A tyrosine on a strand of TusB, a sulfurtransferase complex subunit from Marinobacter, offers a binder both an aromatic ring to pack against and a hydroxyl for hydrogen bonding. Around it lie loops and a helix bearing charged side chains. The binder here is a nanobody.

Target sequence: MTSLHTLHILNKTPGHPRSAACMEALRPGDALLLTENAVLALATSGCRGINIPVYALMPDVKARGLEQNAGEAALVSYPDMVDLTARAQHIISW

Starting nanobody: EVQLQASGGGFVQPGGSLRLSCAASGATSDFYTMGWFRQAPGKEREFVSAIDTLLSSIHYYADSVKGRFTISRDNSKNTVYLQMNSLRAEDTATYYCAWSVKARITRSNPYWGQGTQVTVSS

Predicted structure:
Amino acid sequence: MTSLHTLHILNKTPGHPRSAACMEALRPGDALLLTENAVLALATSGCRGINIPVYALMPDVKARGLEQNAGEAALVSYPDMVDLTARAQHIISW
Amino acid sequence: EVQLQASGGGFVQPGGSLRLSCAASGATSDFYTMGWFRQAPGKEREFVSAIDTLLSSIHYYADSVKGRFTISRDNSKNTVYLQMNSLRAEDTATYYCAWSVKARITRSNPYWGQGTQVTVSS
């Protein structure tokens, strides 16, 4: 079973101070999950330099019309989100 | 540096099957995405399939191969397989294994293995 050190869950818009703090906290061995308004980062260049897995919650992406903006992020279902949380040693909600 | 070793190519008649494999070594992370692209002579390299090694339930297929190709991962190794069934002449191409630390592989991916040739002909 592949282990995950920290899962970072972000629900703030790209311009929010918490979003910047989240991005600065990312480390190898972590993963980032974009939820709610954080998926707007897919429409900007905000995710391009991230060298860990980035996931975005599919319902939130669809609600904002961003399916074609996923780039190198993977779109995940609610069951996938549960699986990610179950694999993480630590979870940080931003 | 990640090294990718792809194998399993060959010559097959239309309707036949082949299984490609790709082993990754030298990865600095326990999780990544692996997949396959292909390139026919005179054409751009195109996406075929990919699987997320962290969330193996996450896998993708190009529309042209859905229902015929199946990507899978060996739980005990850093190896992915592409089972190619009902092969057609248009599947003839060099197949390249790709690896990424990101959750999804795109054409701009920096990590490519050597290609393995698949030829579908009578």
């Amino acid at each position: 079973m592949t282990s995950l050190h920290t899962l970072h869950i972000l629900n703030k818009t790209p311009g929010h101070p918490r979003s910047a703090a989240c991005m600065e906290a990312l480390r190898p061995g972590d993963a980032l999950l974009l939820t709610e308004n954080a998926v707007l980062a897919l429409a900007t260049s905000g995710c391009r330099g991230i060298n860990i897995p980035v996931y975005a919650l599919m319902p939130d992406v669809k609600a904002r019309g961003l399916e074609q903006n996923a780039g190198e992020a993977a779109l995940v279902s609610y069951p996938d989100m549960v699986d990610l949380t179950a694999r993480a040693q630590h979870i940080i909600s931003w | 540096e990640v090294q990718l070793q792809a194998s399993g190519g060959g010559f097959v008649q239309p309707g036949g099957s082949l299984r490609l494999s790709c082993a990754a070594s030298g990865a600095t992370s326990d999780f990544y995405t692996m997949g396959w692209f292909r390139q026919a002579p005179g054409k751009e390299r195109e996406f075929v399939s990919a699987i997320d090694t962290l969330l193996s339930s996450i896998h993708y297929y190009a529309d042209s191969v859905k229902g015929r190709f199946t990507i899978s991962r060996d739980n005990s190794k850093n190896t992915v397989y592409l089972q190619m069934n009902s092969l057609r002449a248009e599947d003839t191409a060099t197949y390249y294994c790709a690896w990424s630390v990101k959750a999804r592989i795109t054409r701009s991916n920096p990590y490519w293995g050597q290609g393995t040739q698949v030829t579908v002909s009578s």

Numbering runs sequentially along each chain, without an antibody scheme. Every structure and effect described here is computed rather than measured. Each mutant carries edits to the nanobody and is compared with the parent sequence, the best design up to that point.

Would you expect D52E+L54V to destabilise the binder–target complex?

Prediction: No, the complex is likely stabilised. In CDR2, Glu52 keeps the aspartate's hydrogen bond to the target's tyrosine, Tyr55, and also packs against it, plausibly through its extra methylene. Val54 trades target Leu84 for Leu4 and Pro53, while retaining contact with Tyr55 and a backbone hydrogen bond to Arg87. Either edit could be responsible, and both enter the parent sequence.

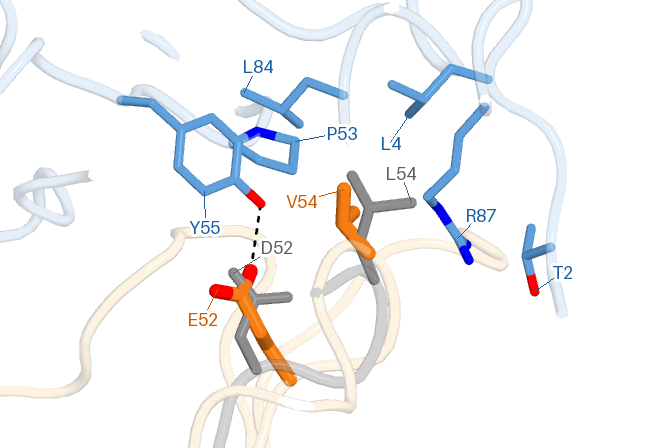
D52E+L54V, with old side chains in gray, new ones in orange, and target residues including Leu4, Pro53, Tyr55 and Arg87 in blue. Each close-up shows one of several predicted models, with close polar atoms joined by dashes; some don't hold up in repeat predictions, and the text doesn't count them.

Which better describes F31Y+V101A+S108L: a stronger binder than the parent sequence, or a weaker one?

Prediction: A weaker one. CDR1's Phe31 packs on target Thr2, Ser3, Leu4 and Gly29, whereas Tyr31 moves to Pro53 and hydrogen-bonds to Tyr55. The binder's Glu52 and Val54 stop packing on that tyrosine. In CDR3, Ala101 loses target Asn51 and Leu108 loses a faint contact with Glu72. The lost packing may outweigh the new bond, and the edits are dropped.

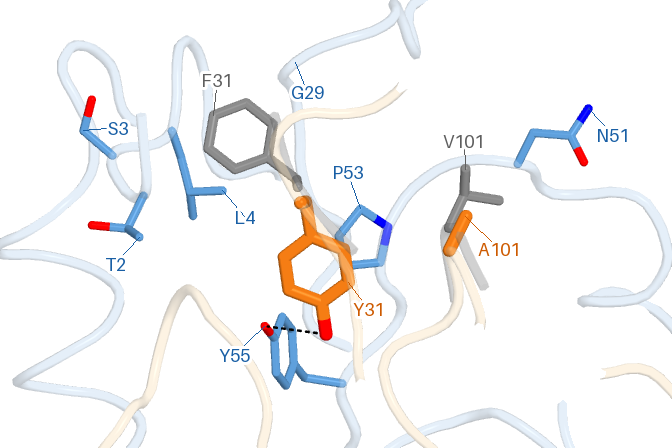
F31Y+V101A near target Thr2, Leu4, Asn51, Pro53 and Tyr55.

Is V101H+K102Y likely to strengthen binding?

Prediction: No, it probably weakens it greatly. In the parent sequence, Val101 packs on target Asn51, while Lys102 forms a salt bridge with Glu72 and a hydrogen bond to the Arg48 backbone. Tyrosine cannot supply that positive charge, but the mutant has no reliable modelled pose, so the cause is uncertain. The parent sequence stands.

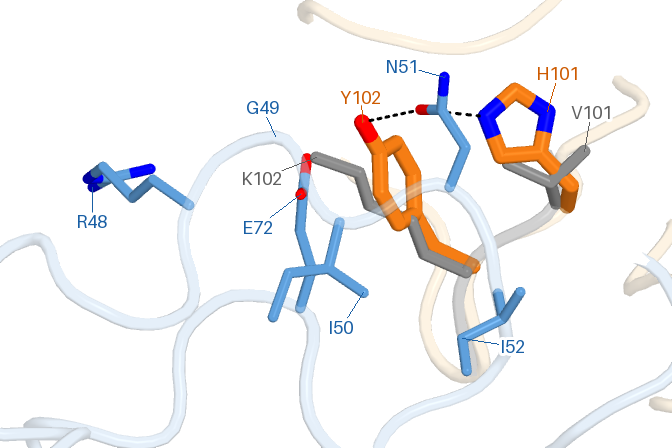
V101H+K102Y beside target Arg48, Asn51 and Glu72.

You need a binder at least as good as the parent sequence. Does F31T+V101H+K102Y clear that bar?

Prediction: Yes, and surpasses it. Thr31 packs on target Leu4 and Pro53, and His101 keeps the contact with Asn51. Tyr102 gives up the lysine's salt bridge and Arg48 bond, but hydrogen-bonds to Asn51 and the backbone of Gly49, Ile50 and Asn51, and packs on Asn51 and Glu72. Only F31T separates this mutant from the previous one, so the smaller residue may let the CDR3 pair settle into place. All three edits are kept.

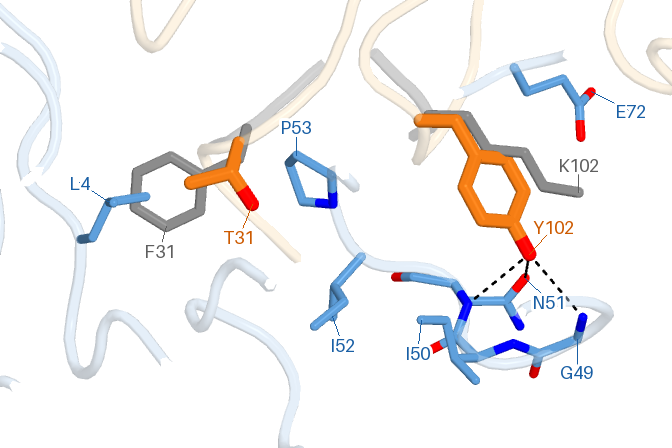
F31T+K102Y with target Leu4, Gly49 to Pro53, and Glu72.

Does binding rise after S57Q?

Prediction: Yes, it rises. CDR2's Ser57 only grazes Asp83 on the target helix, while Gln57 hydrogen-bonds to both Asp83 and Arg87. Glutamine is longer and its amide both donates and accepts hydrogen bonds, which probably suits these oppositely charged neighbours. The edit joins the parent sequence.

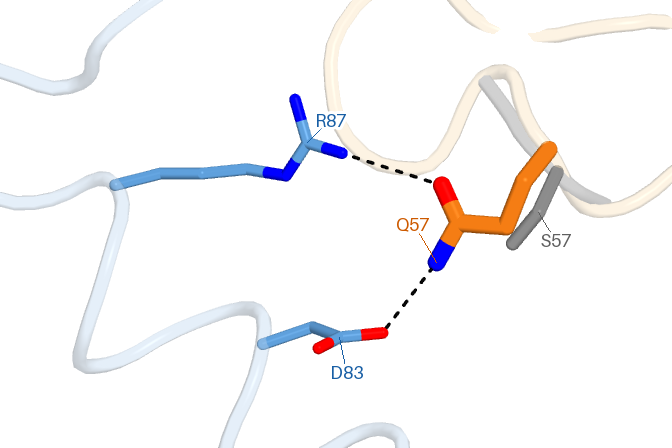
S57Q facing target Asp83 and Arg87.

What is the binding outcome of L55Y+H101S+R104Y?

Prediction: A large reduction. The binder's Leu55 normally packs among target Tyr55, Asp83 and Leu84, and His101 rests on Asn51. Arg104 lies along Glu72, Ala73 and Ala74, joined to Glu72 by a backbone-to-backbone hydrogen bond. All three contact points change together and no dependable pose emerges, so no single edit can be blamed. None is kept.

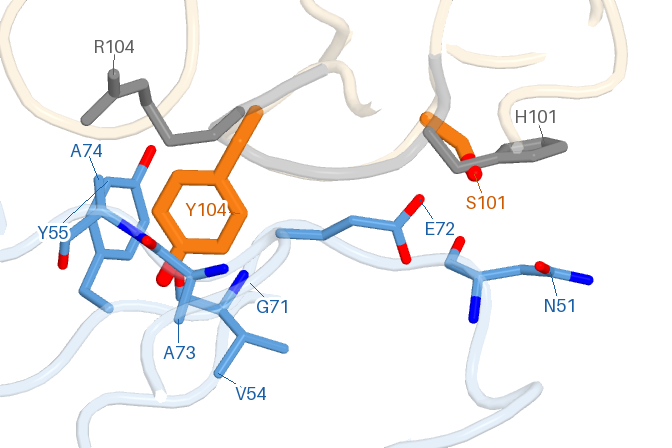
H101S+R104Y laid onto the parent sequence's pose, near target Asn51 and Glu72 to Ala74.

Would you expect T53N+L55Y to destabilise the complex?

Prediction: Yes, it is likely much less stable. CDR2's Thr53 makes a backbone hydrogen bond to target Thr2, and Leu55 sits between strand and helix. A tyrosine may be too bulky there, though the mutant's placement is uncertain and Asn53 could equally be at fault. Both edits are discarded.

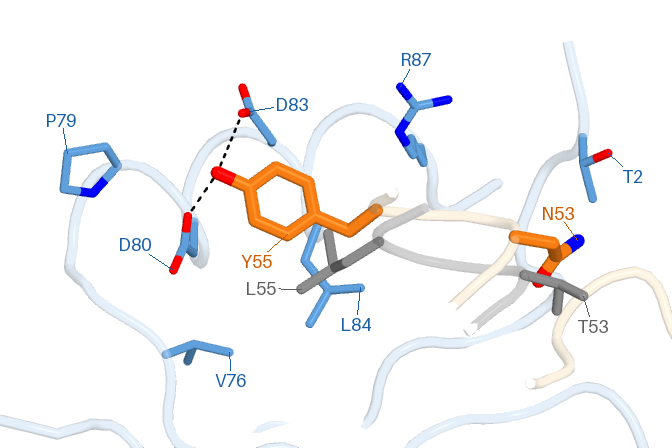
T53N+L55Y with target Thr2, Asp83, Leu84 and Arg87.

Is the T53R mutant a stronger binder than the parent sequence, or a weaker one?

Prediction: A far weaker one. Arg53 preserves the backbone bond to target Thr2, but contacts shift elsewhere. The binder's Gln57 loses Arg87 and gains Asp80, and Tyr102 loses Ile50 and Val54. New bonds from the binder's Thr106 and Asn109 to target Glu72 evidently do not compensate. Threonine may help shape CDR2, and it stays.

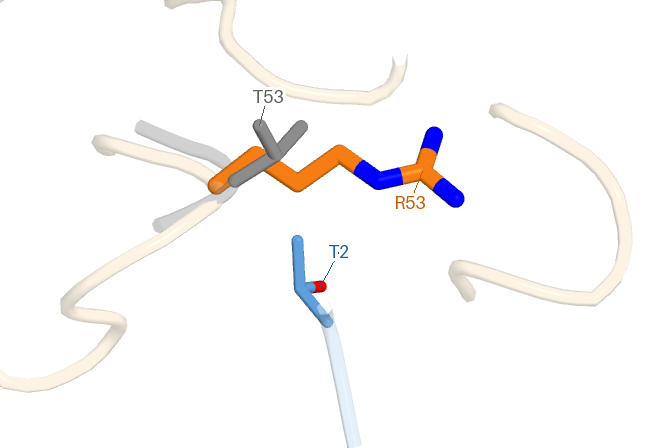
T53R next to target Thr2.

Is L55V+Y102N+T106N likely to strengthen binding?

Prediction: No, it probably weakens it sharply. Valine shortens the binder's Leu55, Asn102 removes the ring that packs on target Asn51, Val54 and Glu72, and Asn106 replaces a CDR3 threonine resting on Gly71 and Glu72. Lost packing is a reasonable guess, but there is no trustworthy pose to confirm it. The parent sequence is unchanged.

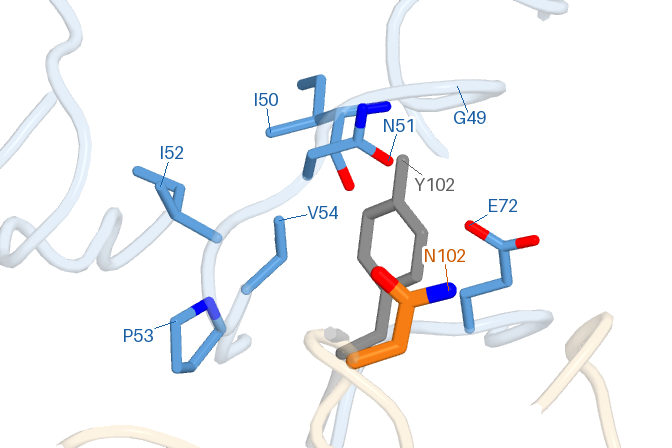
Y102N beside target Gly49 to Val54 and Glu72.

Does E52Y+V54E+S108K at least match the parent sequence as a binder?

Prediction: No, it falls far short. A bulky ring replaces Glu52, the partner of target Tyr55, and a charge replaces Val54, which packs on target Leu4. Either could be disruptive, while the binder's Ser108 has only a marginal contact with Glu72 to lose. The mutant cannot be placed with confidence and is set aside.

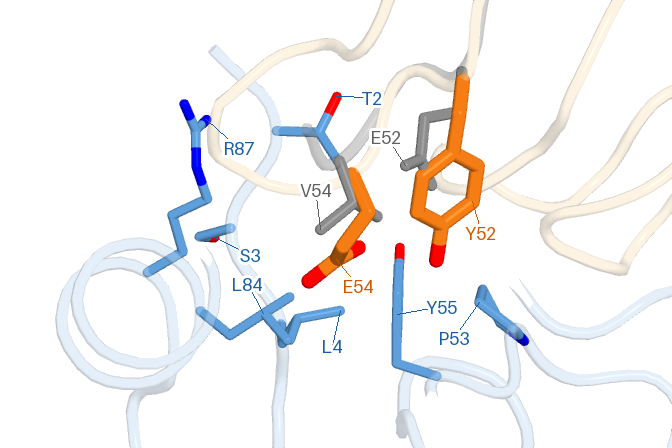
E52Y+V54E overlaid on the parent sequence's pose, with target Leu4, Tyr55 and Arg87.

Does binding rise after D30G?

Prediction: No, it falls steeply, leaving no reliable pose. CDR1's Asp30 merely brushes target Thr2, so its contacts do not explain the result. Glycine might make the loop too flexible. The aspartate is retained.

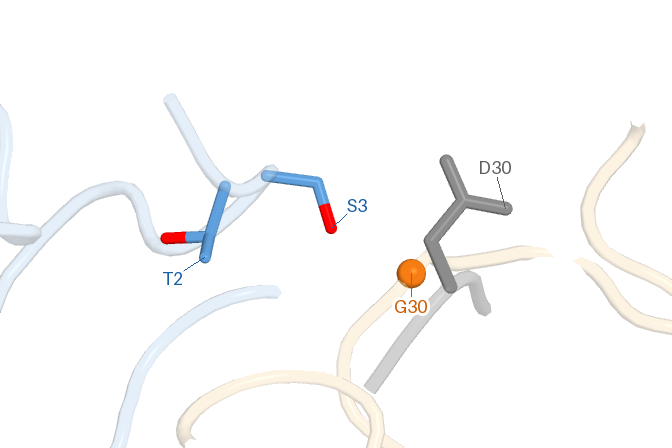
D30G near target Thr2 and Ser3.

What happens to binding with T31Q+T53I?

Prediction: A large reduction, with the pose left uncertain. In the parent sequence, Thr31 packs on target Pro53 and Thr53 bonds through its backbone to Thr2. Isoleucine keeps threonine's branched shape but lacks its hydroxyl, and glutamine needs more room. Either difference could matter, and both threonines remain.

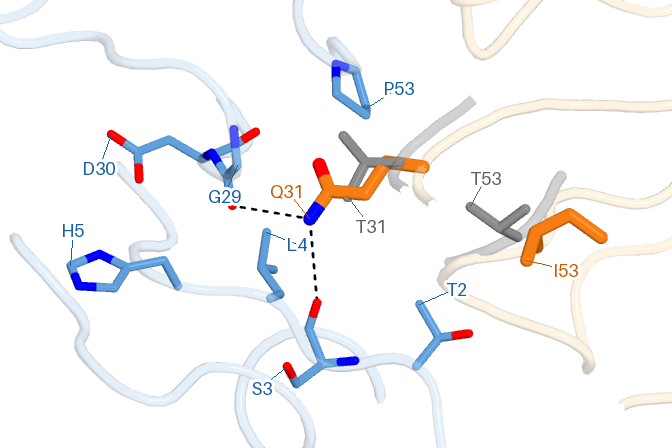
T31Q+T53I among target Thr2, Leu4, Gly29 and Pro53.

Would you expect T106R+S108V to destabilise the complex?

Prediction: Yes, it is likely destabilised severely. Arginine might seem a natural partner for target Glu72, but it replaces the compact Thr106, which packs on Gly71 and Glu72. Ser108 scarcely meets the target. No convincing pose shows a salt bridge forming, and neither edit is adopted.

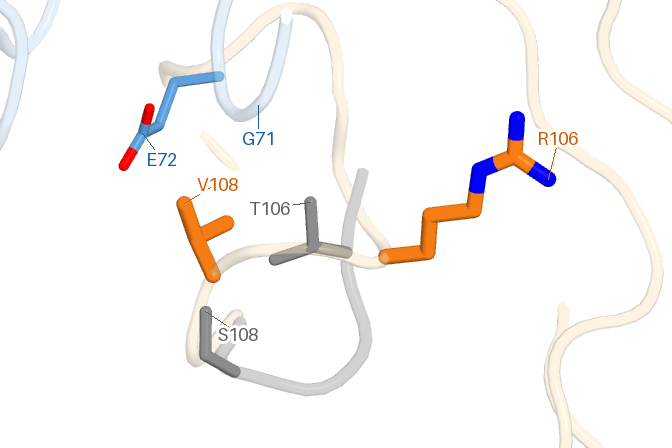
T106R+S108V by target Gly71 and Glu72.

Which better describes T31F+T53L+S108L: a stronger binder or a weaker one?

Prediction: A much weaker one. Phe31 loses the threonine's packing on target Pro53, Leu53 loses the backbone bond to Thr2, and both only skim Thr2. Leu108 makes no lasting contact. The binder's Tyr102 also loses its bonds to Gly49 and Ile50, and Gln57 swaps Arg87 for Asp80. This fits the idea that a small residue at 31 helps Tyr102, without isolating it. The parent sequence stays.

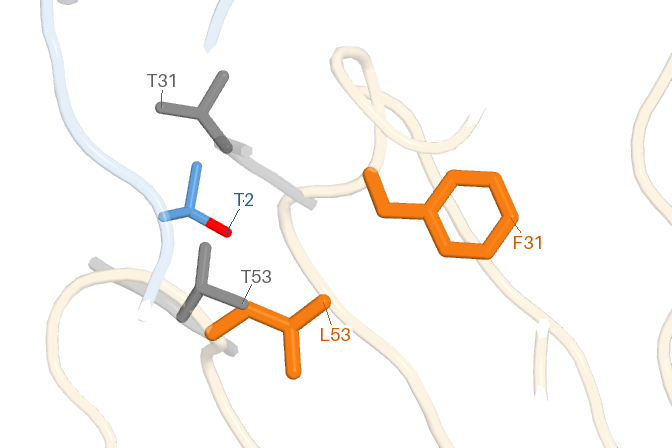
T31F+T53L near target Thr2, with the parent sequence laid onto the mutant's pose.

Is T106V likely to strengthen binding?

Prediction: No, it probably weakens it greatly, and no credible pose results. Valine is nearly threonine's shape, with a methyl in place of the hydroxyl. Packing on target Gly71 and Glu72 therefore hardly explains the loss, and the hydroxyl may support CDR3 or suit the polar surroundings. Thr106 is kept.

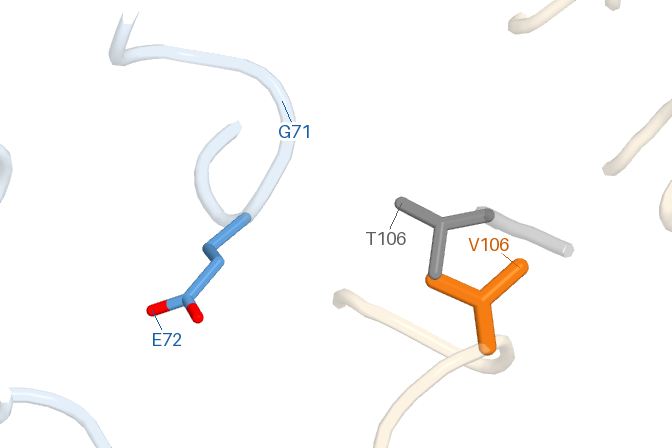
T106V against target Gly71 and Glu72.

Does T53D give a binder at least as good as the parent sequence?

Prediction: No, it falls well below it. In place of the backbone bond, Asp53 both hydrogen-bonds to and packs on target Thr2, and the binder's Leu55 gains Asp80. However, Thr31 loses target Pro53 and Tyr102 loses target Val54. As with arginine, the change seems to unsettle other loops despite a bond to Thr2. It is not carried forward.

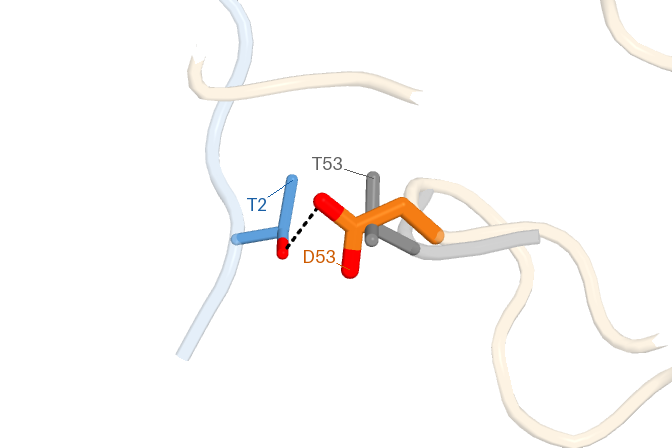
T53D beside target Thr2.

Does binding rise after D30N+A103K+T106S?

Prediction: No, it drops sharply. CDR3's Ala103 packs on target Tyr55 and Ala74, where a long, charged lysine may not fit. The milder edits alter Asp30, near target Thr2, and Thr106, on Gly71 and Glu72, both already sensitive to change. Without a firm pose the cause stays open, and all three edits are dropped.

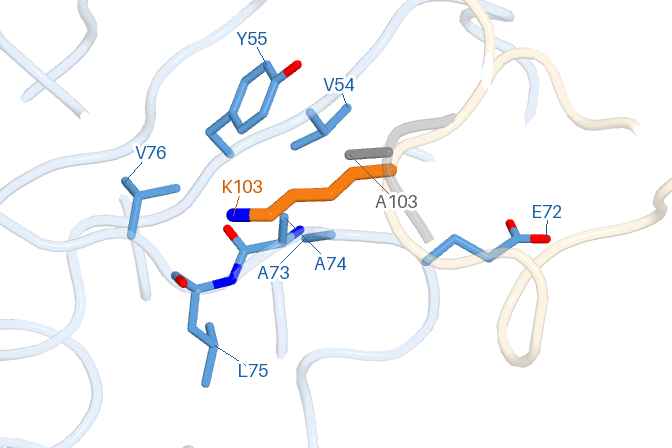
A103K laid onto the parent sequence's pose, with target Tyr55, Glu72 and Ala74.

What is the binding outcome of Y102N+A103S?

Prediction: A large reduction. Asn102 hydrogen-bonds to and packs on target Glu72 but loses the tyrosine's network with Gly49, Ile50 and Asn51. Ser103 keeps target Ala74 and bonds to the Val54 backbone, yet leaves Tyr55. The binder's Gln57 also loses Arg87. The new bonds apparently cannot replace these contacts, so the parent sequence is retained.

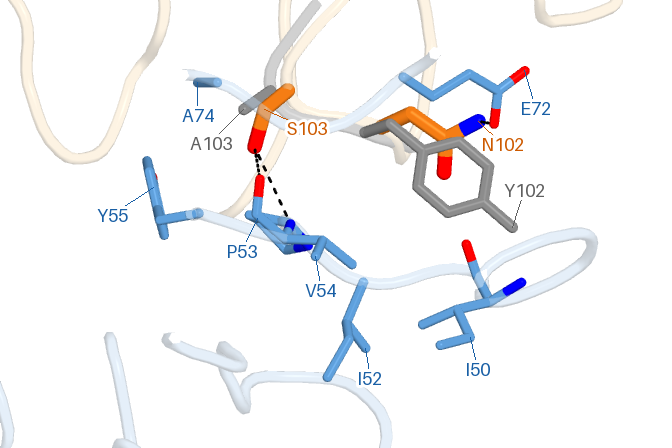
Y102N+A103S with target Ile50, Val54, Tyr55, Glu72 and Ala74.

The best design overall carries F31T+D52E+L54V+S57Q+V101H+K102Y. It has a confidently modelled interface and is predicted to bind far better than the starting nanobody.

Final nanobody: EVQLQASGGGFVQPGGSLRLSCAASGATSDTYTMGWFRQAPGKEREFVSAIETVLSQIHYYADSVKGRFTISRDNSKNTVYLQMNSLRAEDTATYYCAWSHYARITRSNPYWGQGTQVTVSS

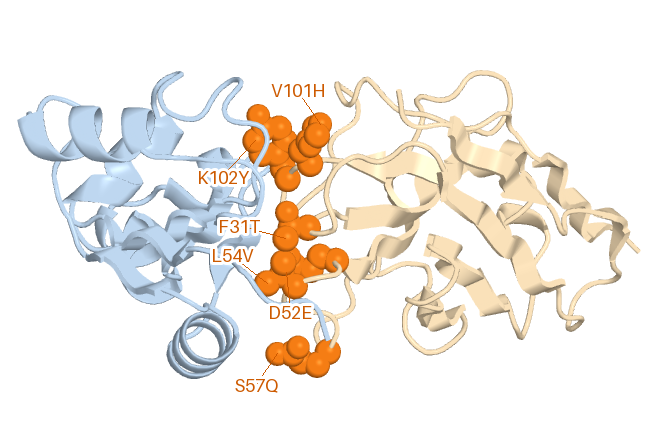
The whole final complex, with the target in pale blue, the binder in pale orange, and side chains that differ from the start as orange spheres.

The predictions favor a binder that surrounds target Tyr55, with Glu52 for hydrogen bonding and packing, an aliphatic Leu55 and a small Ala103, while the nonpolar Val54 covers target Leu4. On the helix, they favor a long, neutral amide, Gln57, spanning target Asp83 and Arg87. Along the target's Gly49 to Asn51 loop, they favor the ring and hydroxyl of Tyr102 beside His101, a pair that helps with the small Thr31 but not with phenylalanine there. The binder's Arg104 and Thr106 complete the interface along target Gly71 to Ala74.

The predictions disfavor replacing the binder's Asp30, Thr53 or Thr106, where even single edits cost heavily despite modest direct contacts. Bulk or charge at binder positions 54, 55 and 103 also looks risky, although that evidence comes only from combined edits. Above all, avoid gaining a local hydrogen bond at the expense of the packing around target Tyr55 or the contacts of the binder's Tyr102.